Q: The target is a CBS domain-containing protein from Paenibacillus, and the binder is an 81-residue minibinder. Every structure and every binding effect discussed here is a computed prediction, not a measurement.

Target sequence: MQIIEVMTRQVQTCQTSDPVEKAAKIMEQGNVGAVPIVDQAGRLTGIMTDRDIVLRGVAKNKDLRMTTCEELMTGEVKCCEPHTEIHEAANMLAQHQIRRLPVVDNQGRLVGICAIGDLAVRDIYINESGEALNQISKGSGTIQ

Starting binder, the first baseline: GKEYKLYLISAWEDKDGDEQYLFAIAKDIDDLEEAYFFMVTRDKDGTLYIIFFDDPDFPKKEITEKELKELIDEFIKELNQ

Folding the sequences together gives this model.
């Protein structure tokens, strides 16, 4: 199963020239900790995190209404492509300890976002803690 | 009334041969917006590691099966009090 089959296509973003305050409002309204930053062509250029705003903005006494997203954003963005398999995306999310993975096309344009909850399309449901954790002990019997 | 419960969302073997187990702690498997996620990896040596998605200051940590059960059971009890 590929990310394009489960990803969210309507993504709220900021442009590099937008004030950081806009990103903070998107975070609050969407209950998300990160906002993709795009250029005028829609290419993913960075990501603004709530940690970026606190540590690089507020702690440095920046005026968030006047400071641009480009100034505070993280420029190295972990992302994937629409054809990425969902398990590979889950590995990427875990390795980087992030809940959301931007999806970009072959031109670097943001085409969607995959949240960790979007990966809940698999066949195994265990609704009790003892039984769910016992699947680890079973090893290959659980693996599909 | 719904309580938080533990769900195994997916289990697979990755390209490096490591086993991956994705878990959610949620009130409802059909509504994961407020769920807590963690992943457990079993490497080729049989060593377990846990990663929480919601705590970037919690490093990937080696854990035993017993420690994992105790940690998760305690976490769920705290959520449900």
């Amino acid at each position: 199963m590929q990310i394009i089959e489960v990803m969210t296509r309507q993504v709220q973003t900021c442009q590099t020239s937008d004030p950081v305050e806009k990103a903070a409002k998107i975070m609050e309204q969407g209950n998300v900790g990160a906002v993709p930053i795009v250029d005028q062509a829609g290419r993913l250029t960075g990501i603004m995190t709530d940690r970026d705003i606190v540590l690089r903005g507020v702690a440095k006494n920046k005026d968030l209404r006047m400071t641009t997203c480009e100034e505070l954003m993280t420029g190295e963005v972990k992302c994937c492509e629409p054809h990425t398999e969902i398990h590979e995306a889950a590995n990427m999310l875990a390795q980087h300890q992030i809940r959301r993975l931007p999806v970009v096309d072959n031109q670097g344009r943001l085409v969607g976002i995959c949240a960790i909850g979007d990966l809940a399309v698999r066949d195994i449901y265990i609704n009790e803690s003892g039984e769910a954790l016992n699947q680890i002990s079973k090893g290959s019997g659980t693996i599909q | 009334g719904k309580e938080y419960k533990l769900y195994l969302i997916s289990a697979w073997e990755d390209k490096d041969g490591d086993e991956q187990y994705l878990f959610a702690i949620a009130k409802d498997i059909d509504d994961l917006e407020e769920a807590y996620f963690f992943m457990v990896t079993r490497d080729k040596d049989g060593t377990l590691y846990i990663i929480f998605f919601d705590d970037p200051d919690f490093p990937k940590k080696e854990i035993t099966e017993k420690e994992l059960k105790e940690l998760i059971d305690e976490f769920i009890k705290e959520l449900n009090q």

The first variant changes lysine 5, on the binder's first strand, to phenylalanine and leucine 32, in a loop, to phenylalanine. Does this pair compromise predicted binding relative to the baseline?

A: No, it is predicted to match it, so the baseline stays. Lys5 packed against the target's Asn127, and Phe5 has no steady contact. Leu32 only came near the target's Gly117 and Ala120, whereas Phe32 packs on Ala120. The loss at one position may offset the gain at the other.

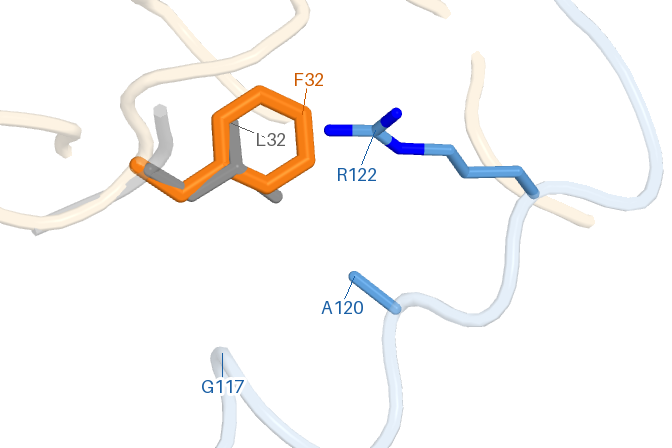
Leucine 32 to phenylalanine, with the old side chain in gray, the new one in orange and the target's Gly117, Ala120 and Arg122 in blue. Only one of the repeated predictions is pictured each time, with dashes for its possible hydrogen bonds; a bond that most other predictions lack is treated as absent in the text.

Q: Next, phenylalanine 53, in a loop, becomes histidine, and aspartate 73, on the helix, becomes glutamate. What is the expected binding outcome?

A: Likely impaired relative to the baseline, which stays. His53 still touches the target's Leu93, Ala94 and Ile116, as Phe53 did, but Glu73 loses the hydrogen bond Asp73 made to Ser129. Histidine is also more polar than phenylalanine, which may suit those nonpolar neighbors less. The two effects can't be separated.

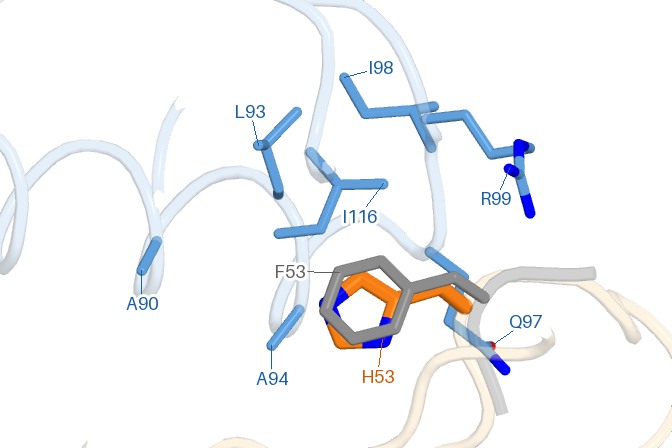
Phenylalanine 53 to histidine, beside the target's Ala90, Leu93, Ala94, Gln97, Ile98, Arg99 and Ile116.

Q: Tryptophan 12, on strand 1, to leucine, together with leucine 68, on the helix, to arginine. What does that do to the modelled interaction?

A: It is predicted to loosen it, and the baseline stays. Trp12 packed on the target's His87 and Ala90; Leu12 sits on Ile86 and His87 instead. Leu68 packed on Leu133, and Arg68 has no steady contact. The whole pose shifts, and the binder's Leu6 loses Ser129 and Ala132. A charged side chain is probably a poor replacement for leucine beside Leu133.

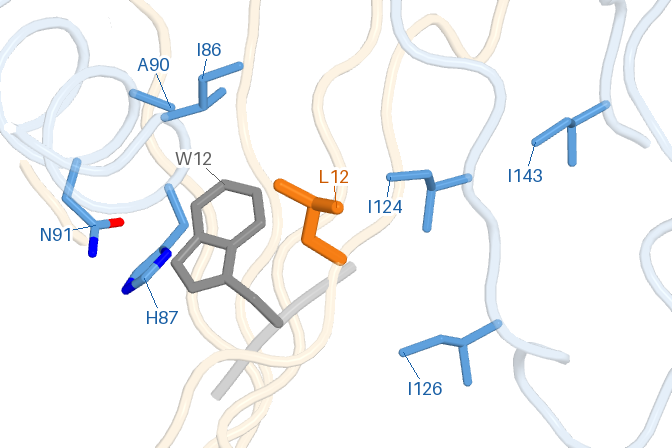
Tryptophan 12 to leucine, with the target's Ile86, His87, Ala90, Asn91, Ile124, Ile126 and Ile143.

Q: Three substitutions now: leucine 8 to alanine and aspartate 14 to phenylalanine, both on strand 1, and arginine 42, on strand 3, to tyrosine. Does this make a better binder?

A: No, a far worse one by prediction, so the baseline stays. The model gives no reliable placement for this variant, so its new contacts can't be read. In the baseline, Leu8 packs on the target's Ile124 and Gln135, and Arg42 packs on Ile136 and hydrogen-bonds to its backbone; Asp14 is merely near Asn91. Alanine's smaller size may contribute, but nothing isolates it.

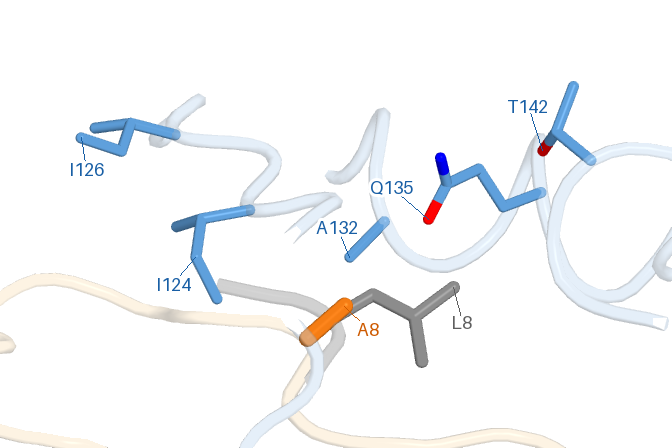
Leucine 8 to alanine, with the target's Ile124, Ile126, Ala132, Gln135 and Thr142.

Q: Tyrosine 7, on strand 1, to serine, and glutamate 65, on the helix, to isoleucine. Which direction does predicted binding move?

A: Nowhere; it is expected to stay flat, and the baseline is kept. Tyr7 packed on the target's Asn127, while Ser7 hydrogen-bonds to it. Glu65 gives up its hydrogen bond to Ser137, and Ile65 packs on Ile136. Each position trades one kind of contact for another, which fits the level result.

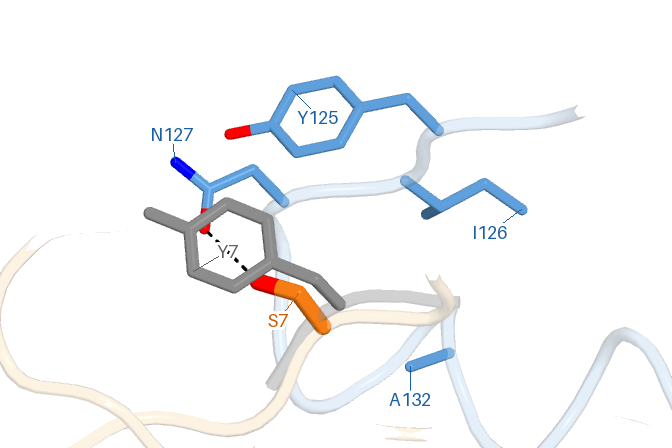
Tyrosine 7 to serine, with the target's Tyr125, Ile126, Asn127 and Ala132.

Q: Glutamate 34, in a loop, to asparagine, with arginine 42, on strand 3, to lysine. Is it true that this leaves predicted binding unaffected?

A: No, binding is predicted to rise, and both substitutions carry forward into a new baseline. Neither Glu34 nor Asn34 has a steady contact here. Lys42 keeps the hydrogen bond to the backbone of the target's Ile136 but not Arg42's packing. Elsewhere, the backbone of Glu33 gains a hydrogen bond to Arg99, while Ser10 loses one to His87. These contacts don't clearly explain the gain.

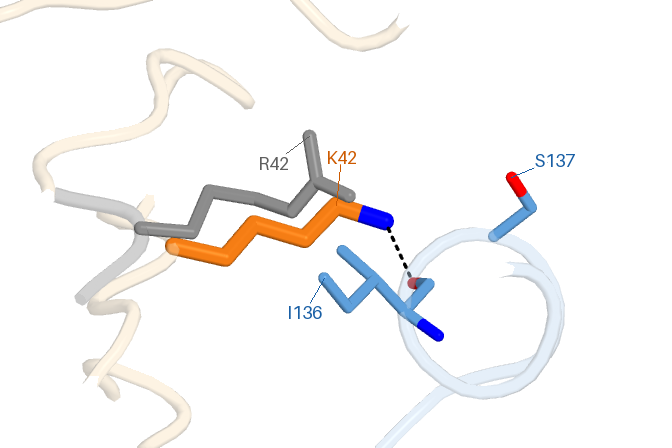
Arginine 42 to lysine, with the target's Ile136 and Ser137.

Q: On that baseline, alanine 35, in a loop, becomes tyrosine and valine 40, on strand 3, becomes leucine. Does the pair compromise predicted binding?

A: Yes, severely, according to the prediction, and the baseline stays. Yet position 35 keeps its backbone hydrogen bond to the target's Arg99, and position 40 still packs on Ile136. The notable loss is Glu33's backbone hydrogen bond to Arg99. Both new side chains are bulkier, so crowding is possible, but the contacts alone don't account for so large a drop.

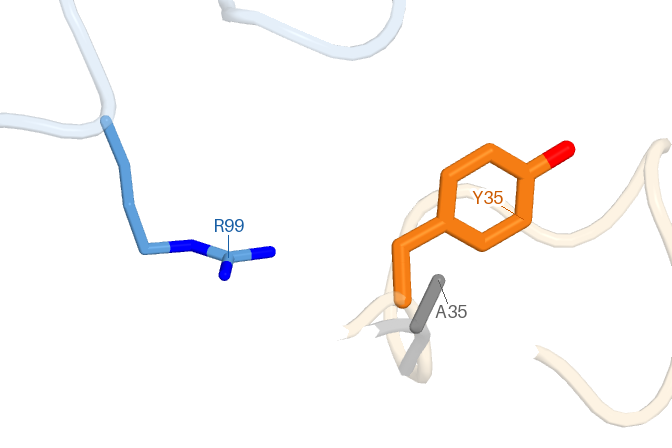
Alanine 35 to tyrosine, with the target's Arg99.

Q: Glutamate 13, on strand 1, to glutamine, and phenylalanine 37, on strand 3, to histidine. What outcome is expected?

A: Likely impaired, so the baseline stays. Position 13 is only near the target's Ser140 before and after. Phe37 packed on Arg99, Ile116 and Gly117; His37 keeps only Ile116. Backbone hydrogen bonds from residues 33 and 35 to Arg99, and from Asp55 to Gln97, also disappear. Histidine's smaller ring probably covers less of this surface.

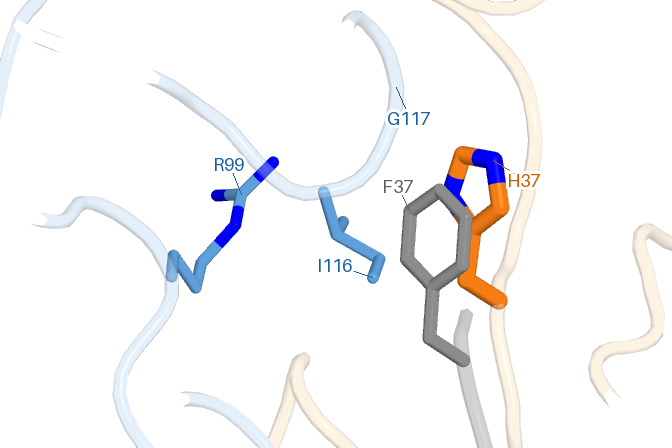
Phenylalanine 37 to histidine, with the target's Arg99, Ile116 and Gly117.

Q: Alanine 11, on strand 1, to leucine; leucine 22, on strand 2, to arginine; and phenylalanine 58, in a loop, to valine. What happens to the modelled interaction?

A: It is predicted to loosen drastically, and the baseline stays. No dependable pose emerges. Before the change, Ala11 packs on the target's Ser140, Leu22 packs on Ile116, and the backbone of Phe58 hydrogen-bonds to Gln97. Putting a charge beside Ile116 may well be costly, though the three substitutions can't be told apart.

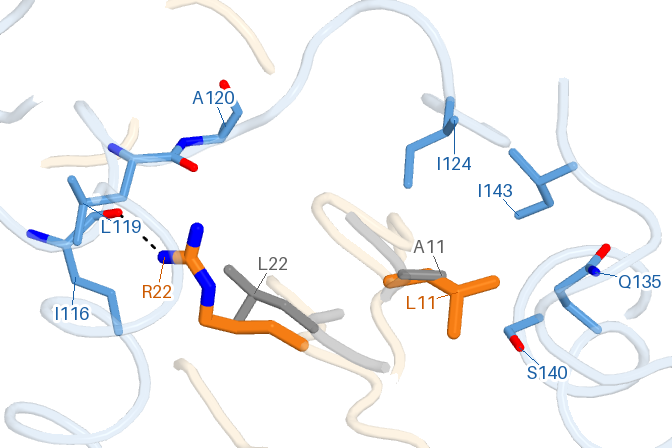
Alanine 11 to leucine and leucine 22 to arginine, with the target's Ile116, Leu119, Ala120, Ile124, Gln135, Ser140 and Ile143.

Q: Glutamate 19, on strand 2, to histidine; glutamate 33, in a loop, to leucine; and glutamate 65, on the helix, to aspartate. A better binder?

A: No, a much worse one by prediction; the baseline stays. Glu19 packed on the target's Ser140 and hydrogen-bonded to its backbone, the backbone of Glu33 hydrogen-bonded to Arg99, and Glu65 hydrogen-bonded to Ser137. None of the replacements makes a steady contact, and the pose shifts. Losing three polar contacts together plausibly matters, but their shares are unknown.

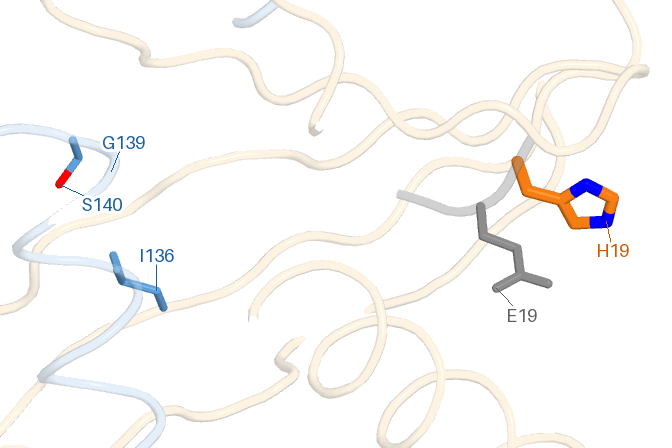
Glutamate 19 to histidine, with the target's Ile136, Gly139 and Ser140.

Q: Tyrosine 21, on strand 2, to phenylalanine, and glutamate 65 to leucine. Which way does predicted binding go?

A: It is expected to stay level, and the baseline is kept. Phe21 still packs on the target's Gln135, Ile136, Gly139 and Ser140, losing only the tyrosine's hydrogen bond to the backbone of Ser140. Leu65 swaps a hydrogen bond to Ser137 for packing on Leu133. Glu19 also gains a hydrogen bond to Ser140, which may help balance the account.

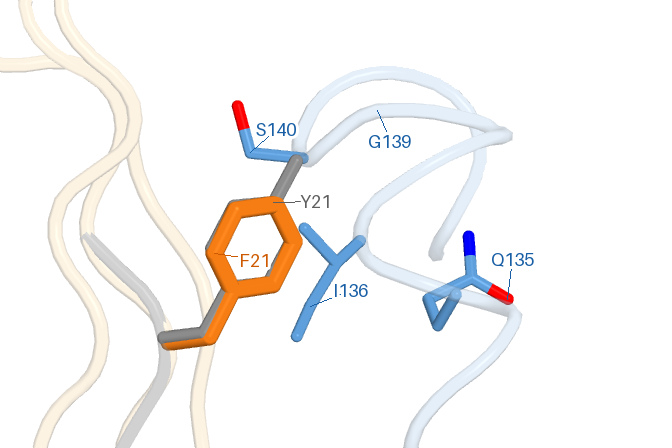
Tyrosine 21 to phenylalanine, with the target's Gln135, Ile136, Gly139 and Ser140.

Q: Leucine 6, on strand 1, to alanine, and isoleucine 51, on strand 4, to tyrosine. Would predicted binding be unaffected?

A: No, it would drop sharply in the prediction, and the baseline stays. Leu6 packed on the target's Ser129, Ala132 and Leu133; Ala6 reaches only Ser129. Tyr51 keeps Ala94 but loses Gln97. Phe53 gains contacts with Ile98, evidently without rescuing the design. Alanine is probably too small to fill leucine's place, though tyrosine 51 may share the blame.

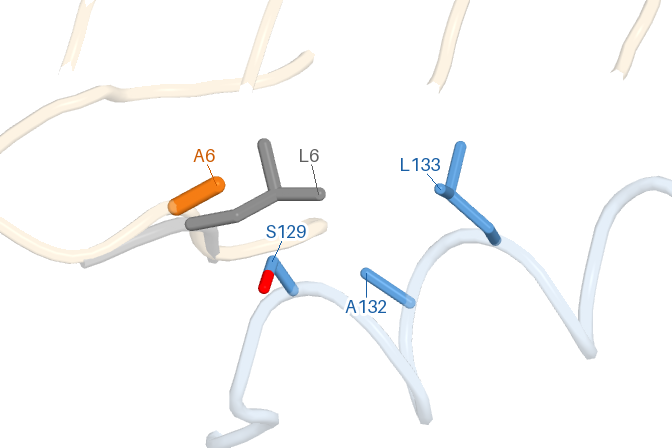
Leucine 6 to alanine, with the target's Ser129, Ala132 and Leu133.

Q: Tyrosine 7 to phenylalanine, phenylalanine 52, on strand 4, to leucine, and phenylalanine 53 to leucine. Does the trio compromise predicted binding?

A: Yes, badly, by prediction; the baseline stays. Phe7 keeps the target's Tyr125 but loses Asn127. Leu52 retains the backbone hydrogen bond to Gln97. Leu53 keeps Ala94 and Ile116 but loses Leu93. These are modest changes for so large a fall, and the contacts don't show which substitution drives it.

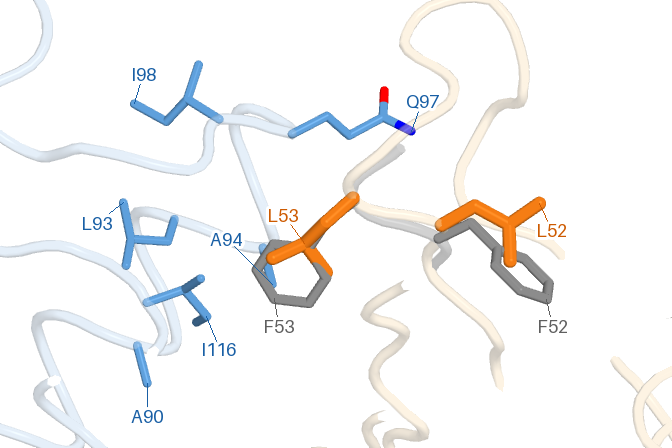
Phenylalanines 52 and 53 to leucine, with the target's Ala90, Leu93, Ala94, Gln97, Ile98 and Ile116.

Q: Isoleucine 29, in a loop, to valine, and aspartate 73 to serine. What outcome is expected?

A: Likely comparable, so the baseline stays. Ile29 packed on the target's Tyr125, and Val29 packs on Ile124. In this baseline Asp73 was only near Ser129, and Ser73 has no steady contact. Valine closely resembles isoleucine, and little was at stake at position 73, so a level result is unsurprising.

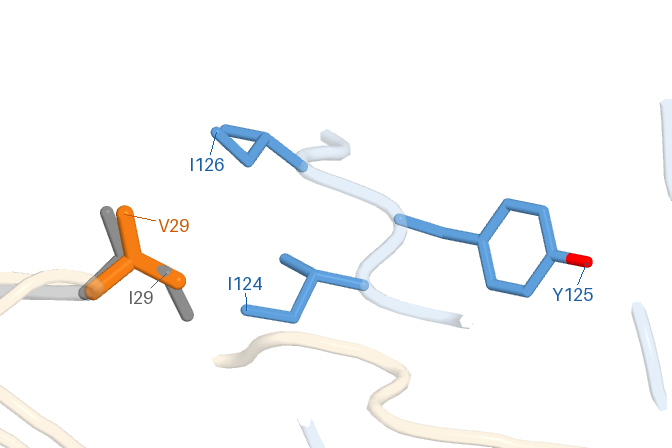
Isoleucine 29 to valine, with the target's Ile124, Tyr125 and Ile126.

Q: Isoleucine 9 to alanine and aspartate 14 to arginine, both on strand 1. What does this do to the modelled interaction?

A: It is predicted to loosen it; the baseline stays. Ala9 still packs on the target's Ala120 and even gains backbone hydrogen bonds with Val121 and Arg122. Position 14 remains merely near Asn91. Alanine offers less nonpolar surface than isoleucine, which may outweigh the new bonds, though arginine 14 could also contribute.

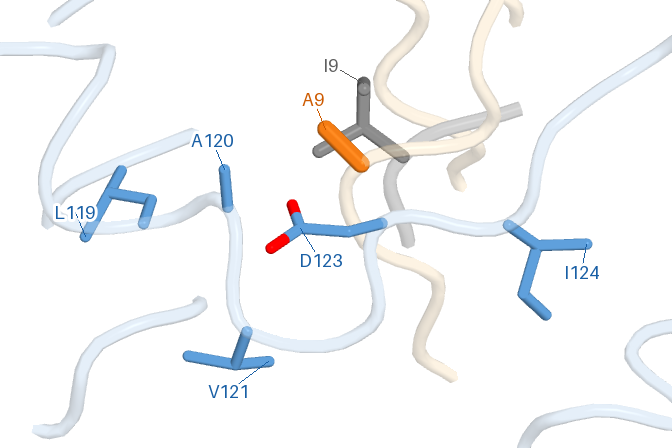
Isoleucine 9 to alanine, with the target's Leu119, Ala120, Val121, Asp123 and Ile124.

Q: Serine 10, on strand 1, to leucine, and isoleucine 29 to leucine. Does this make a better binder?

A: Yes, by prediction, and both substitutions carry forward into a new baseline. Ser10 had only loose proximity to the target's His87, Leu119 and Ile124; Leu10 packs on Ile86 and Leu119. Leu29 moves from Tyr125 to Ile124 and Ile126. Added nonpolar surface against nonpolar residues likely helps, though the two shares are unresolved.

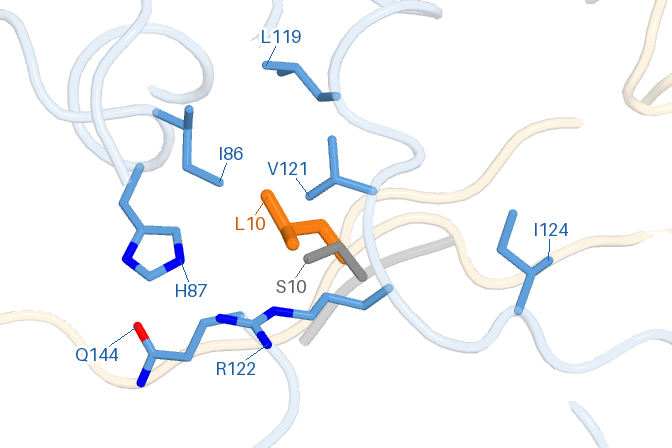
Serine 10 to leucine, with the target's Ile86, His87, Leu119, Val121, Arg122, Ile124 and Gln144.

Q: On that baseline, tyrosine 21 to phenylalanine, alanine 35 to glycine, and phenylalanine 53 to isoleucine. Which direction does predicted binding move?

A: Upward, and all three carry forward. Phe21 keeps its packing without the tyrosine's hydrogen bond to the backbone of Ser140. Gly35 keeps its backbone hydrogen bond to the target's Arg99. Ile53 gives up Leu93, holds Ala94 and Ile116, and adds Gln97 and Ile98. That broader nonpolar contact may help, but no variant isolates it.

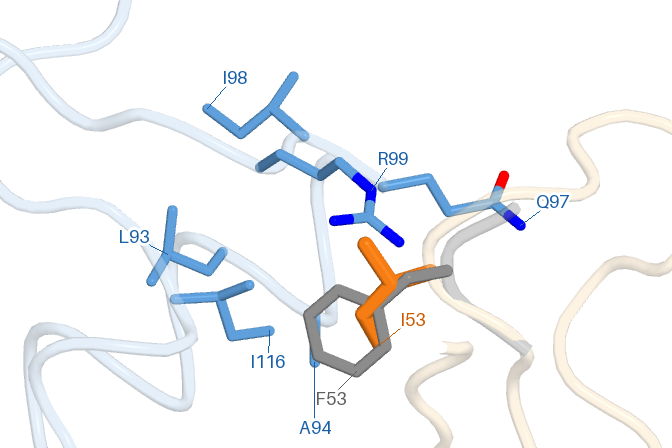
Phenylalanine 53 to isoleucine, with the target's Leu93, Ala94, Gln97, Ile98, Arg99 and Ile116.

Q: Which design ends up best?

A: This last one, predicted to be far better than the start. It carries asparagine 34, lysine 42, leucine 10, leucine 29, phenylalanine 21, glycine 35 and isoleucine 53.

Final binder: GKEYKLYLILAWEDKDGDEQFLFAIAKDLDDLENGYFFMVTKDKDGTLYIIFIDDPDFPKKEITEKELKELIDEFIKELNQ

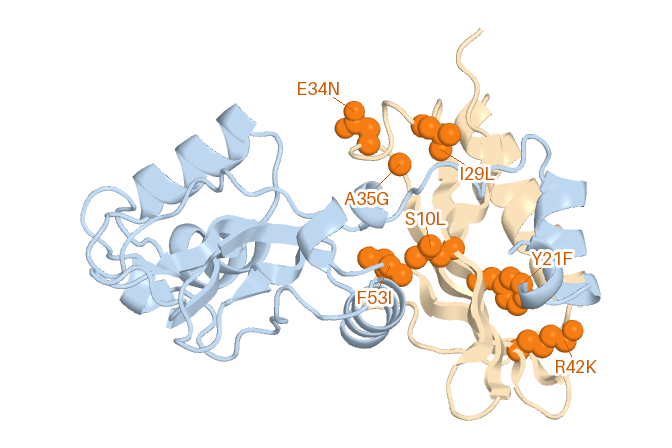
The whole final complex, target in pale blue and binder in pale orange, with the side chains that differ from the start as orange spheres.

Q: What, then, does this target want from a binder?

A: The predictions favor a nonpolar first strand: leucine at 6, 8 and 10 and isoleucine at 9, facing target residues such as Ile86, Leu119, Ala120, Ala132 and Leu133. Alanine at 6, 8 or 9 appears only in losing variants, always with company. Trp12, on His87 and Ala90, is also best kept.

Around the target's Ala94 and Ile116, they favor Leu22, Phe37 and Ile53. Histidine at 37 or 53 and arginine at 22 appear only in losing variants. Position 53 is subtle: isoleucine came with a gain, leucine with a large loss, each among other changes.

Near Gln97 and Arg99, the binder's backbone does much of the work, at residues 33, 35, 52, 55 and 58, while Asp54 adds a salt bridge. Small glycine suits position 35; bulky tyrosine there is a risk.

At the other edge, phenylalanine 21 supplies packing, Glu19 hydrogen-bonds to Ser140, and Lys42 reaches the backbone of Ile136. On the helix, Leu68 should stay nonpolar against Leu133, and arginine is best avoided. Position 65 looks tolerant, since isoleucine and leucine each came with level results, though aspartate appeared in a much worse variant. Since most substitutions were made together, these are leanings, not isolated effects.